# Redesigning a minibinder for a polyketide cyclase

The target is a polyketide cyclase.

Target sequence: MGKARVSQITAYFNCNIKFVWNVVTNNSDYKWRSDLKRIDIVKDGKEFIEYTHSGITTKFIITKKNEYSEYEFNMENKRFTGFWTGYFLETETGGTKIVFTENIFIKNPIIKVLSYFFMDLKKMQRTYVSDLKKKLGEQ

Starting binder: MELTDEELYEEALKRAFAIASEIRGEVVTEENVGEFGFPEAEVAEIGKRVMEELGEEVEIDAEEAIEELKEIKRRIRQ

Folding the sequences together gives this model.
């Protein structure tokens, strides 16, 4: 398997942790995501499929959903495996701190090396946070 | 002289970042690579040069590598 590509983002919101959690985990209300066309809920609380604007699908299996605290899921196909974790913490001011981590295990070693130049995982995470802030009215 | 996948990864990684640094005229590292923008053509050039330096141990060509990367990118967006 080799070493994963790991990318982590930390962000702060004025919104209460319940609002942030509910937006992130609600697979029925996904239009705020600029990277997605559709989500199909295969099994509520367990499995969902994301469709990109190019029509490519990714199946996710939820492995942890500790309300207002921790959200985790796996993704897998022939080319890579992935593991996503999200931690939610209440700030001293009643807002929310999130720490989201993407772990991508690319199977081909040459493809893995070139992925550093081709895929900006941090930029992808920044887009997600930007969309989330807009959804929550925080810009 | 066959390299394991880990040895191939480590050798390819060193060579790729050296080539990327040469192309940009700056030190490009795993830590700062996200600050640069590498167009598809530059990623292909890096791939071609890495594969040439590693010889016939690499079965996939640079154009195939780019297509695989596009597929991976489409599927990992979060």
């Amino acid at each position: 398997m080799g070493k994963a590509r790991v990318s982590q983002i930390t962000a702060y919101f004025n919104c209460n942790i319940k609002f942030v959690w509910n937006v992130v985990t609600n697979n029925s209300d996904y239009k705020w995501r600029s990277d997605l066309k559709r989500i199909d809920i295969v099994k509520d609380g367990k499995e969902f499929i994301e469709y990109t604007h190019s029509g490519i699908t990714t199946k996710f299996i939820i492995t942890k959903k500790n309300e207002y605290s921790e959200y985790e899921f796996n993704m897998e196909n022939k080319r890579f495996t992935g593991f996503w974790t999200g931690y939610f913490l209440e700030t001293e001011t009643g807002g929310t701190k999130i720490v989201f981590t993407e772990n991508i295990f690319i199977k081909n070693p040459i493809i893995k090396v070139l992925s550093y130049f081709f895929m900006d995982l941090k930029k992808m995470q920044r887009t997600y946070v930007s969309d989330l802030k807009k959804k929550l009215g925080e810009q | 002289m066959e390299l394991t996948d880990e040895e191939l990864y480590e050798e390819a990684l060193k060579r790729a970042f050296a080539i990327a640094s040469e192309i940009r005229g700056e030190v490009v590292t795993e830590e700062n690579v996200g600050e640069f923008g590498f167009p598809e053509a530059e990623v292909a050039e890096i791939g071609k040069r890495v594969m040439e330096e590693l010889g016939e141990e690499v079965e996939i060509d640079a154009e195939e590598a780019i297509e695989e990367l596009k597929e991976i990118k489409r599927r990992i967006r979060q």

Every structure and binding outcome described here is computed rather than measured.

## Step 1: A20M/E68I

Following A20M/E68I, the binder is predicted to bind far more weakly than the starting design, which remains the current lead. Originally, Ala20 in the binder's first helix rests against target Phe117, while Glu68 in its third helix touches target Ile111 and forms a salt bridge with Arg79. The variant cannot be placed reliably on the target, so crowding by methionine and loss of the charge pair are only possible explanations.

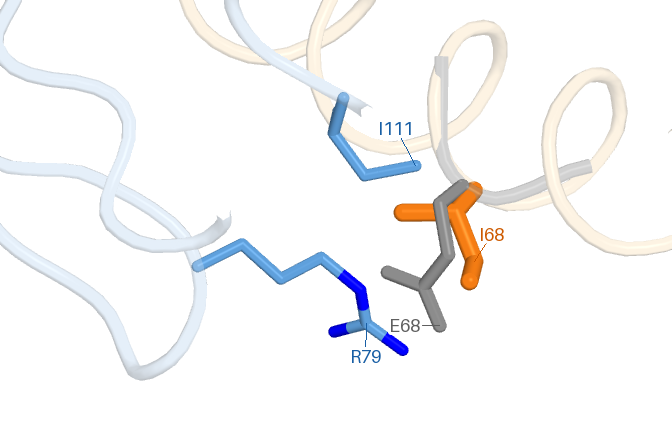
E68I near target Arg79 and Ile111, with the variant overlaid on the earlier pose, the old side chain gray, the new one orange and target residues blue. Each close-up shows one of several predicted models, with close polar atoms joined by dashes; a bond that most other predictions lack is treated as absent in the text.

## Step 2: V43H/E71W

With V43H/E71W, the binder is expected to bind much less tightly. In the current lead, Val43 in the second helix meets target Phe117 and Phe118, and Glu71 in the third lies against target Arg79. Again, no trustworthy pose emerges. Polar histidine may suit the phenylalanines poorly, but the two replacements cannot be judged separately.

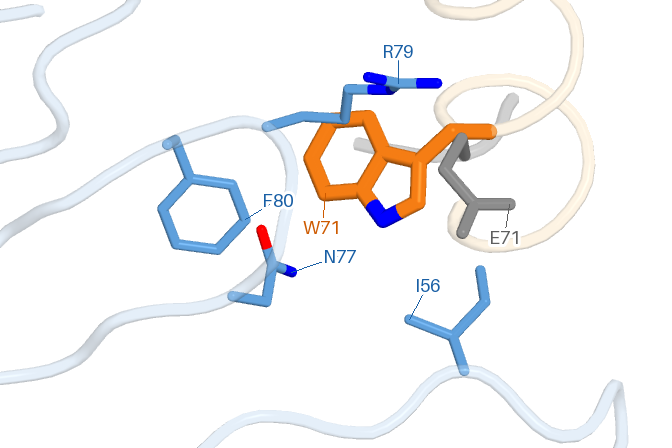
E71W beside target Ile56, Asn77, Arg79 and Phe80.

## Step 3: L13Y/G34N

Relative to the current lead, L13Y/G34N is predicted to bind better, and both replacements are kept. The binder's loop residue Gly34 hardly reaches target Asp120, whereas asparagine hydrogen-bonds to it. In the first helix, Tyr13 keeps leucine's contact with target Tyr116 but gives up Val113. Binder Glu30 also loses its hydrogen bond to that tyrosine. The new polar contact may outweigh these losses, though neither replacement is tested alone.

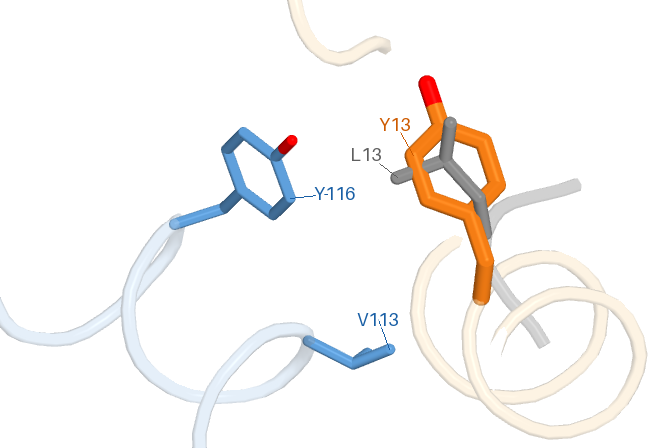
L13Y with target Val113 and Tyr116.

## Step 4: E71L/R74F

Following E71L/R74F, predicted binding is about as strong as before, so the current lead stands. In the binder's third helix, Leu71 keeps target Ile56 but loses the salt bridge that Glu71 now makes with target Arg79. Phe74 touches target Ser54, where arginine also reaches Thr52. The extra hydrophobic surface finds no new partners, which may be why it brings no gain.

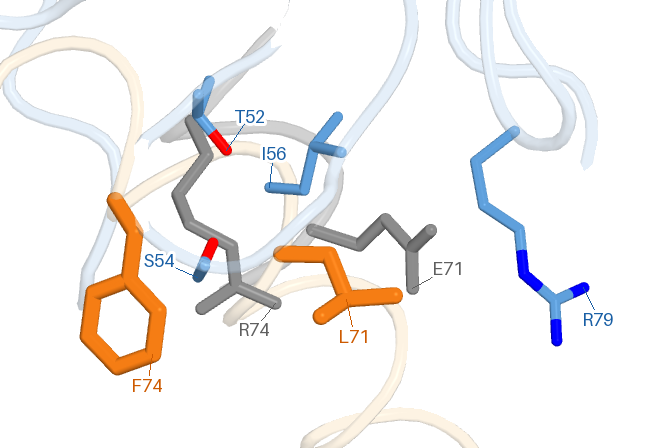
E71L and R74F among target Thr52, Ser54, Ile56 and Arg79.

## Step 5: R75A

After R75A, the binder is expected to bind far more tightly, and it becomes the current lead. Arg75, in the third helix, lies against target Ile56, Thr57 and Phe80, while alanine keeps only Phe80. A plausible reading is that a long, charged side chain is costly to fit here, and a methyl group meets the aromatic ring without that cost. In the starting design, this arginine also sits near the target's positively charged Arg79.

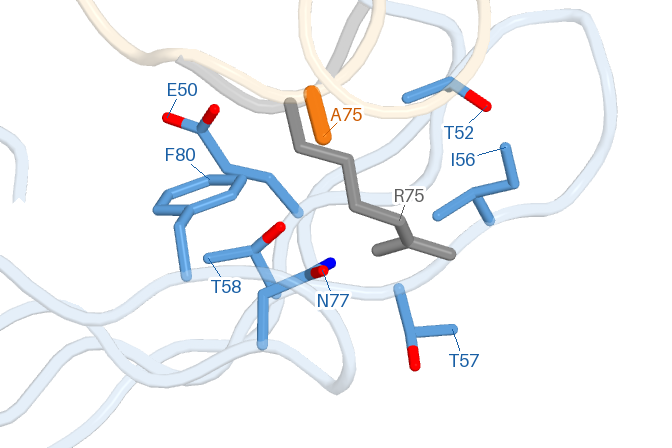
R75A surrounded by target residues including Ile56, Thr57 and Phe80.

## Step 6: E30Y

Compared with the current lead, E30Y is predicted to bind about the same and is not kept. Glu30, in a binder loop, leans on target Tyr116, but tyrosine finds no lasting partner. The hydrogen bond from binder Asn34 to target Asp120 also disappears, suggesting that neither contact is essential.

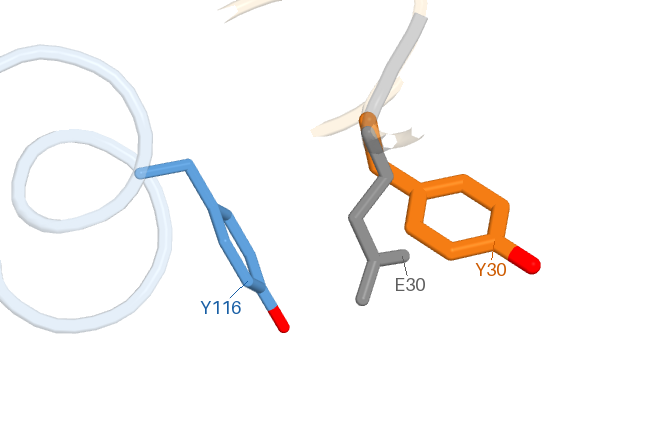
E30Y near target Tyr116.

## Step 7: E68L/A75R

Following E68L/A75R, modelled binding is far weaker. Binder Leu68 still touches target Arg79 and Ile111 but cannot form the salt bridge. Arg75 returns to the surface around target Ile56, Thr58 and Phe80. That undoes the large gain of step 5 and could account for the drop by itself, leaving leucine's share uncertain.

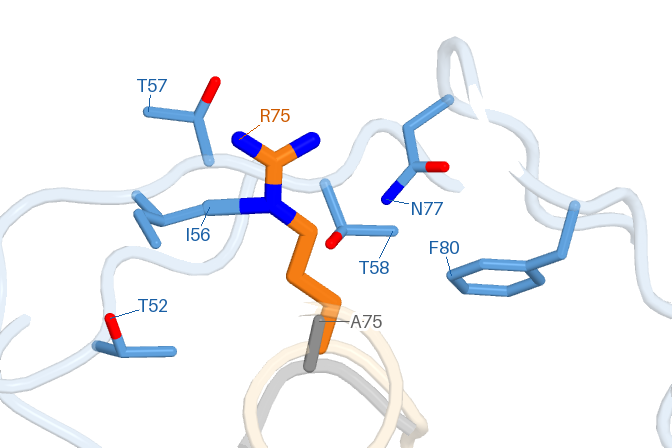
A75R with nearby target residues, including Ile56, Thr58 and Phe80.

## Step 8: E71W/R74T

With E71W/R74T, the binder is expected to bind more tightly, and both replacements join the current lead. Trp71 trades glutamate's salt bridge for a broad contact across target Ile56, Asn77, Lys78 and Arg79. Binder Thr74 keeps target Thr52 and adds Ile56. A flat indole ring can lie along the carbon stretches of lysine and arginine side chains, which may help here, although the credit belongs to the pair. The result also points suspicion in step 2 toward V43H.

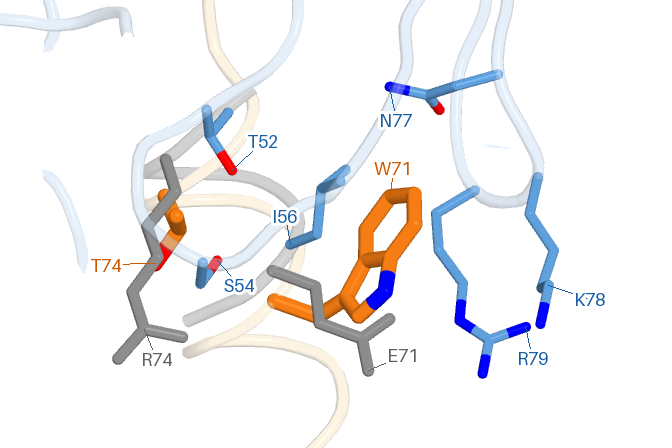
E71W and R74T against target Thr52, Ser54, Ile56, Asn77, Lys78 and Arg79.

## Step 9: E68M/I72Y

Relative to the current lead, E68M/I72Y is predicted to bind far worse. Binder Met68 only grazes target Arg79, losing both the salt bridge and the contact with Ile111. One helical turn along, Tyr72 keeps isoleucine's contacts with target Phe80, Ile106 and Met119 but loses Arg79. The missing charge and the bulkier ring could both contribute.

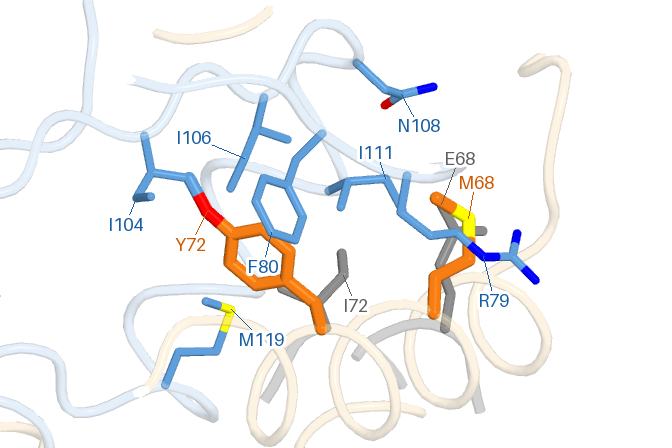
E68M and I72Y with target residues including Arg79, Phe80, Ile106, Ile111 and Met119.

## Step 10: L8V/F17N

Following L8V/F17N, the binder is predicted to bind more weakly. Both sites are in its first helix. The shorter Val8 keeps target Pro109 but no longer reaches Ile110. Phe17 sits against target Tyr116 and Phe117, whereas asparagine merely brushes the latter. Hydrogen bonds from binder Tyr9 and Asn34 vanish too. Thinner hydrophobic coverage of this target helix is a likely cause.

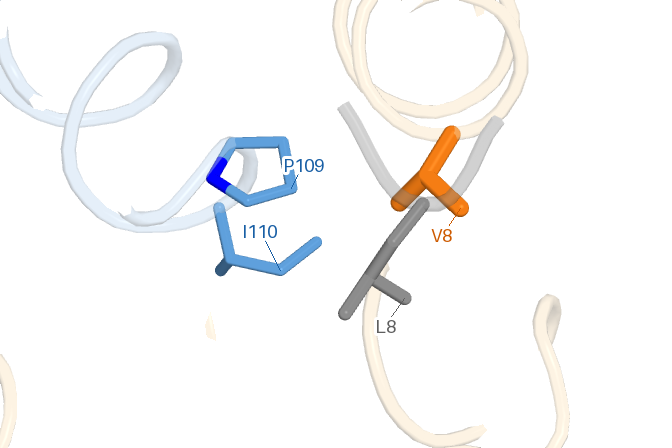
L8V beside target Pro109 and Ile110.

## Step 11: Y9F/G47L

After Y9F/G47L, the binder is expected to bind about as tightly as the current lead, which stays in place. Phe9, in the first helix, retains target Lys112, Val113 and Tyr116 and adds Lys3, but lacks the hydroxyl that hydrogen-bonds to Tyr116. In the second helix, Leu47 settles against target Leu114, which glycine scarcely reaches. A loss and a gain may cancel, or both may be minor.

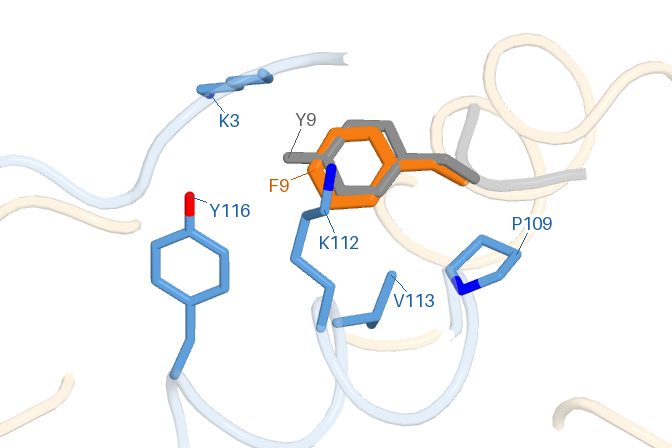
Y9F with target Lys3, Pro109, Lys112, Val113 and Tyr116.

## Step 12: A65M

Against the current lead, A65M is predicted to bind about the same and is set aside. Ala65, in the binder's third helix, only skims target Ile111 and Leu114, while methionine makes fuller contact with both. The contacts do not explain why this added packing brings no benefit.

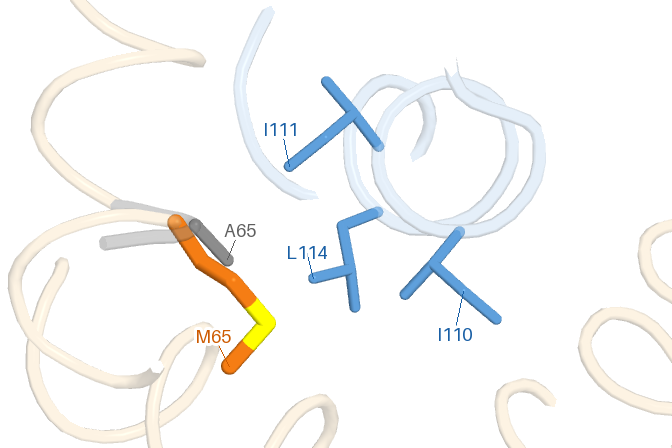
A65M next to target Ile110, Ile111 and Leu114.

## Step 13: I72Y/Q78H

Following I72Y/Q78H, computed binding is far weaker. Binder Tyr72 gains contacts, reaching target Ile111 and Phe118 and hydrogen-bonding to the backbone of Arg79. At the binder's C-terminus, Gln78 rests on target Met124 and Tyr128, whereas histidine keeps only a faint touch on Met124. Both variants carrying Tyr72 fare badly, hinting that the ring is too large, but each includes a second replacement.

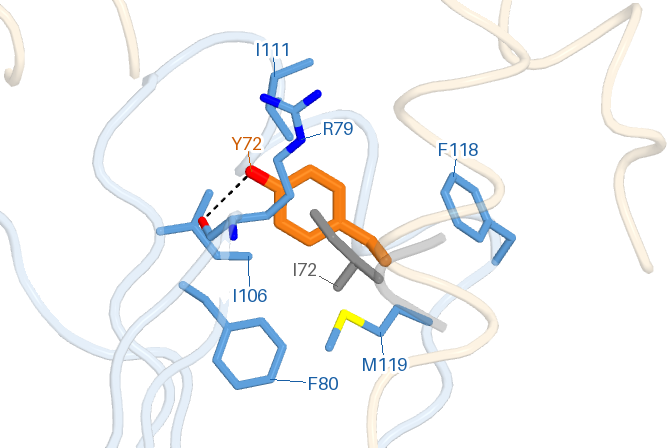
I72Y among target Arg79, Phe80, Ile106, Ile111, Phe118 and Met119.

## Step 14: V43R/Q78K

With V43R/Q78K, the binder is expected to bind much less tightly. Its Arg43 still meets target Phe117 and Phe118 and adds a hydrogen bond to the Phe117 backbone, yet binder Glu40 and Lys70 both lose hold of Phe118. The binder's new Lys78 keeps target Met124 but loses Tyr128. Placing a charge against aromatic rings may cost more than the hydrogen bond repays, and the reduced tail contact may add to the loss.

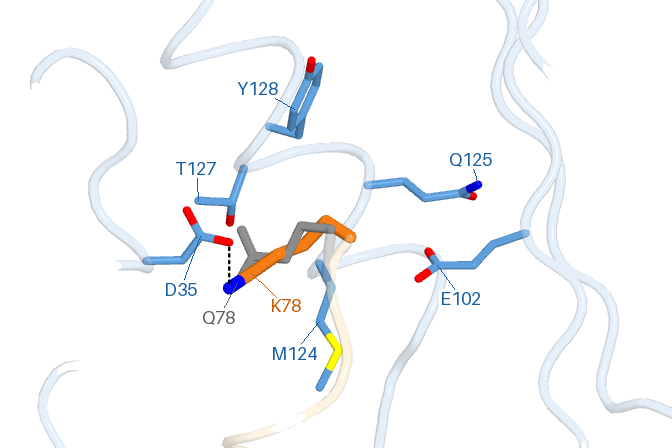
Q78K with target residues including Met124 and Tyr128.

## Step 15: F17A

Relative to the current lead, F17A is predicted to bind worse. Without its ring, binder position 17 loses target Tyr116 and makes only glancing contact with Phe117. Binder Asn34 also loses its hydrogen bond to target Asp120. This single replacement supports what step 10 suggests: a large aromatic side chain seems to suit the target's two rings.

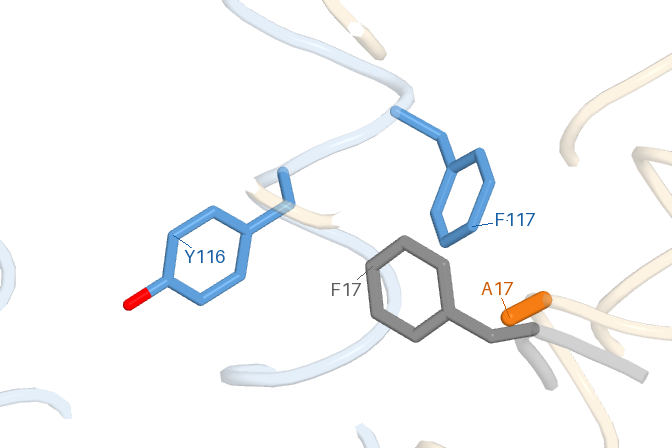
F17A facing target Tyr116 and Phe117.

## Step 16: K73L/R77K

Following K73L/R77K, the binder is predicted to bind far more weakly. Lys73, in its third helix, stretches across target Phe118, Met119 and Met124, while leucine reaches only Phe118. In the binder's tail, Arg77 forms a salt bridge with target Glu50 and contacts Phe60, Phe73 and the like-charged Arg33. Lysine loses all of these and just brushes target Thr52 and Ser54. Reach and shape may matter at both sites, since positive charge alone does not preserve arginine's contacts here.

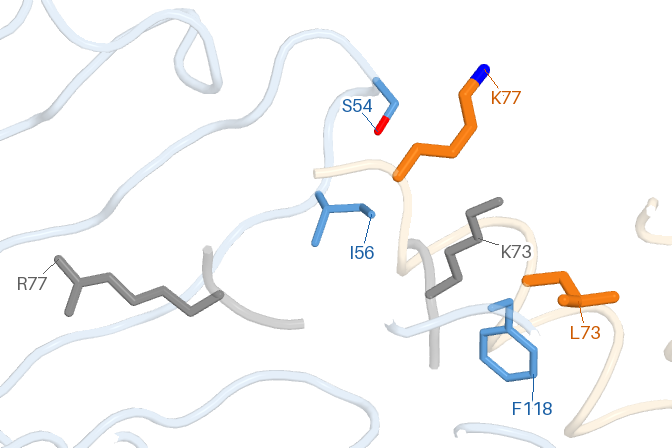
K73L and R77K near target Ser54, Ile56 and Phe118, with the old binder overlaid on the new pose.

## Step 17: F17S/V43D

After F17S/V43D, the binder is expected to bind far less tightly. Its Ser17 loses target Tyr116 and hardly reaches Phe117, while its Asp43 keeps only target Phe118. Binder Tyr9 and Tyr13 also come away from target Tyr116. Both replacements put polar groups against an aromatic patch, which probably makes them poor substitutes for the hydrophobic originals.

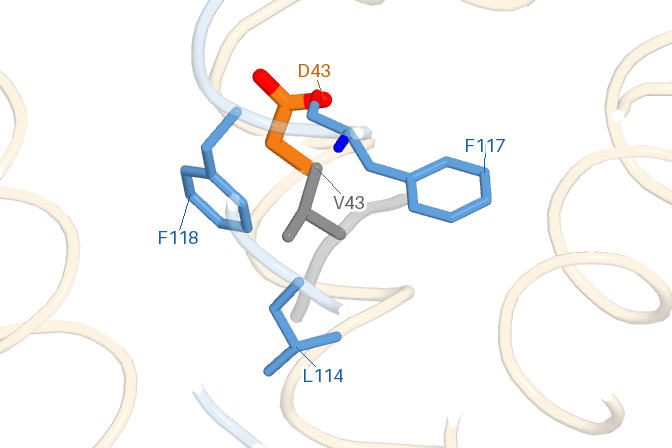
V43D beside target Leu114, Phe117 and Phe118.

## Step 18: L54F/A75G

Compared with the current lead, L54F/A75G is predicted to bind far worse. Leu54, in the binder's second helix, only grazes target Ile110, and phenylalanine makes no consistent contact. Binder Gly75 gains a backbone hydrogen bond to target Thr58 but loses alanine's contact with Phe80. Glycine also tends to destabilize helices, so it may trim this site too far, though an indirect effect of Phe54 cannot be excluded.

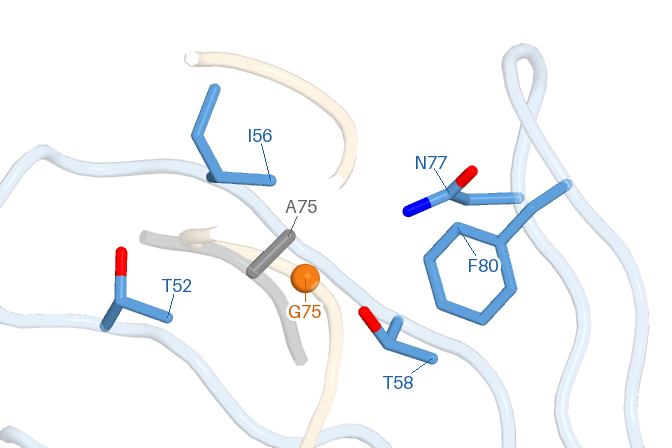
A75G with target Thr52, Ile56, Thr58, Asn77 and Phe80.

## Step 19: E68K

Following E68K, modelled binding is far weaker. Binder Lys68 still lies against target Arg79 and Ile111, but the salt bridge gives way to two neighboring positive charges. As the only replacement, it is the clearest evidence that charge matters here, and it agrees with the losses in variants carrying isoleucine, leucine or methionine at this position.

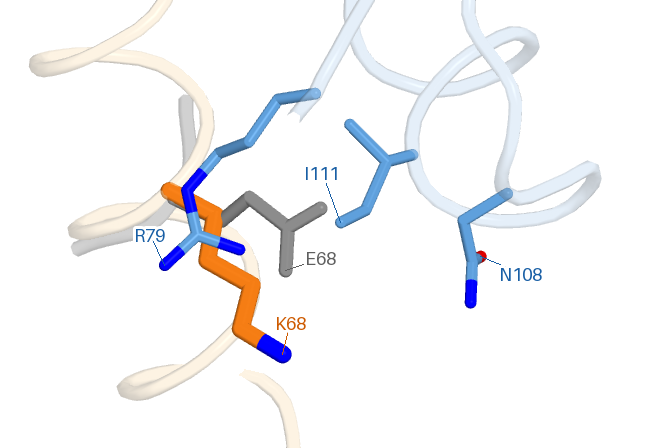
E68K near target Arg79, Asn108 and Ile111.

## What this target wants from a binder

The best design overall comes from step 8. It carries L13Y/G34N/E71W/R74T/R75A and is predicted to bind far better than the start, with a confidently modelled interface.

Final binder: MELTDEELYEEAYKRAFAIASEIRGEVVTEENVNEFGFPEAEVAEIGKRVMEELGEEVEIDAEEAIEELKWIKTAIRQ

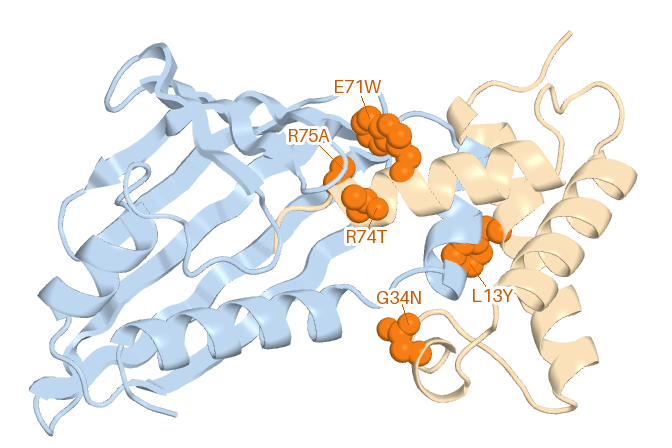
The final complex, with the target pale blue, the binder pale orange and side chains that differ from the start as orange spheres.

The predictions favor hydrophobic cover for the target helix running from Pro109 to Phe118, especially its aromatic end. On the binder, that means a large ring at Phe17 and a compact nonpolar residue at Val43, supported by Leu8, Tyr9 and Leu69. Tyr13 and Asn34 help as a pair, the latter reaching target Asp120. Variants with small or polar residues at 17, or polar or charged ones at 43, all lose ground.

Around target Arg79 and Phe80, the predictions favor a binder with a negative charge at 68, isoleucine at 72, Trp71 together with Thr74, and alanine at 75, the source of the largest gain. They argue against lysine at 68 and arginine at 75 and, less certainly, against tyrosine at 72 and glycine at 75. The binder's long Lys73, salt-bridging Arg77 and terminal Gln78 also look worth keeping, though that evidence comes from paired replacements.

Extra hydrophobic bulk at binder positions 47 and 65 adds contacts without a predicted gain. This target appears to reward a good match of size and charge more than added contact alone.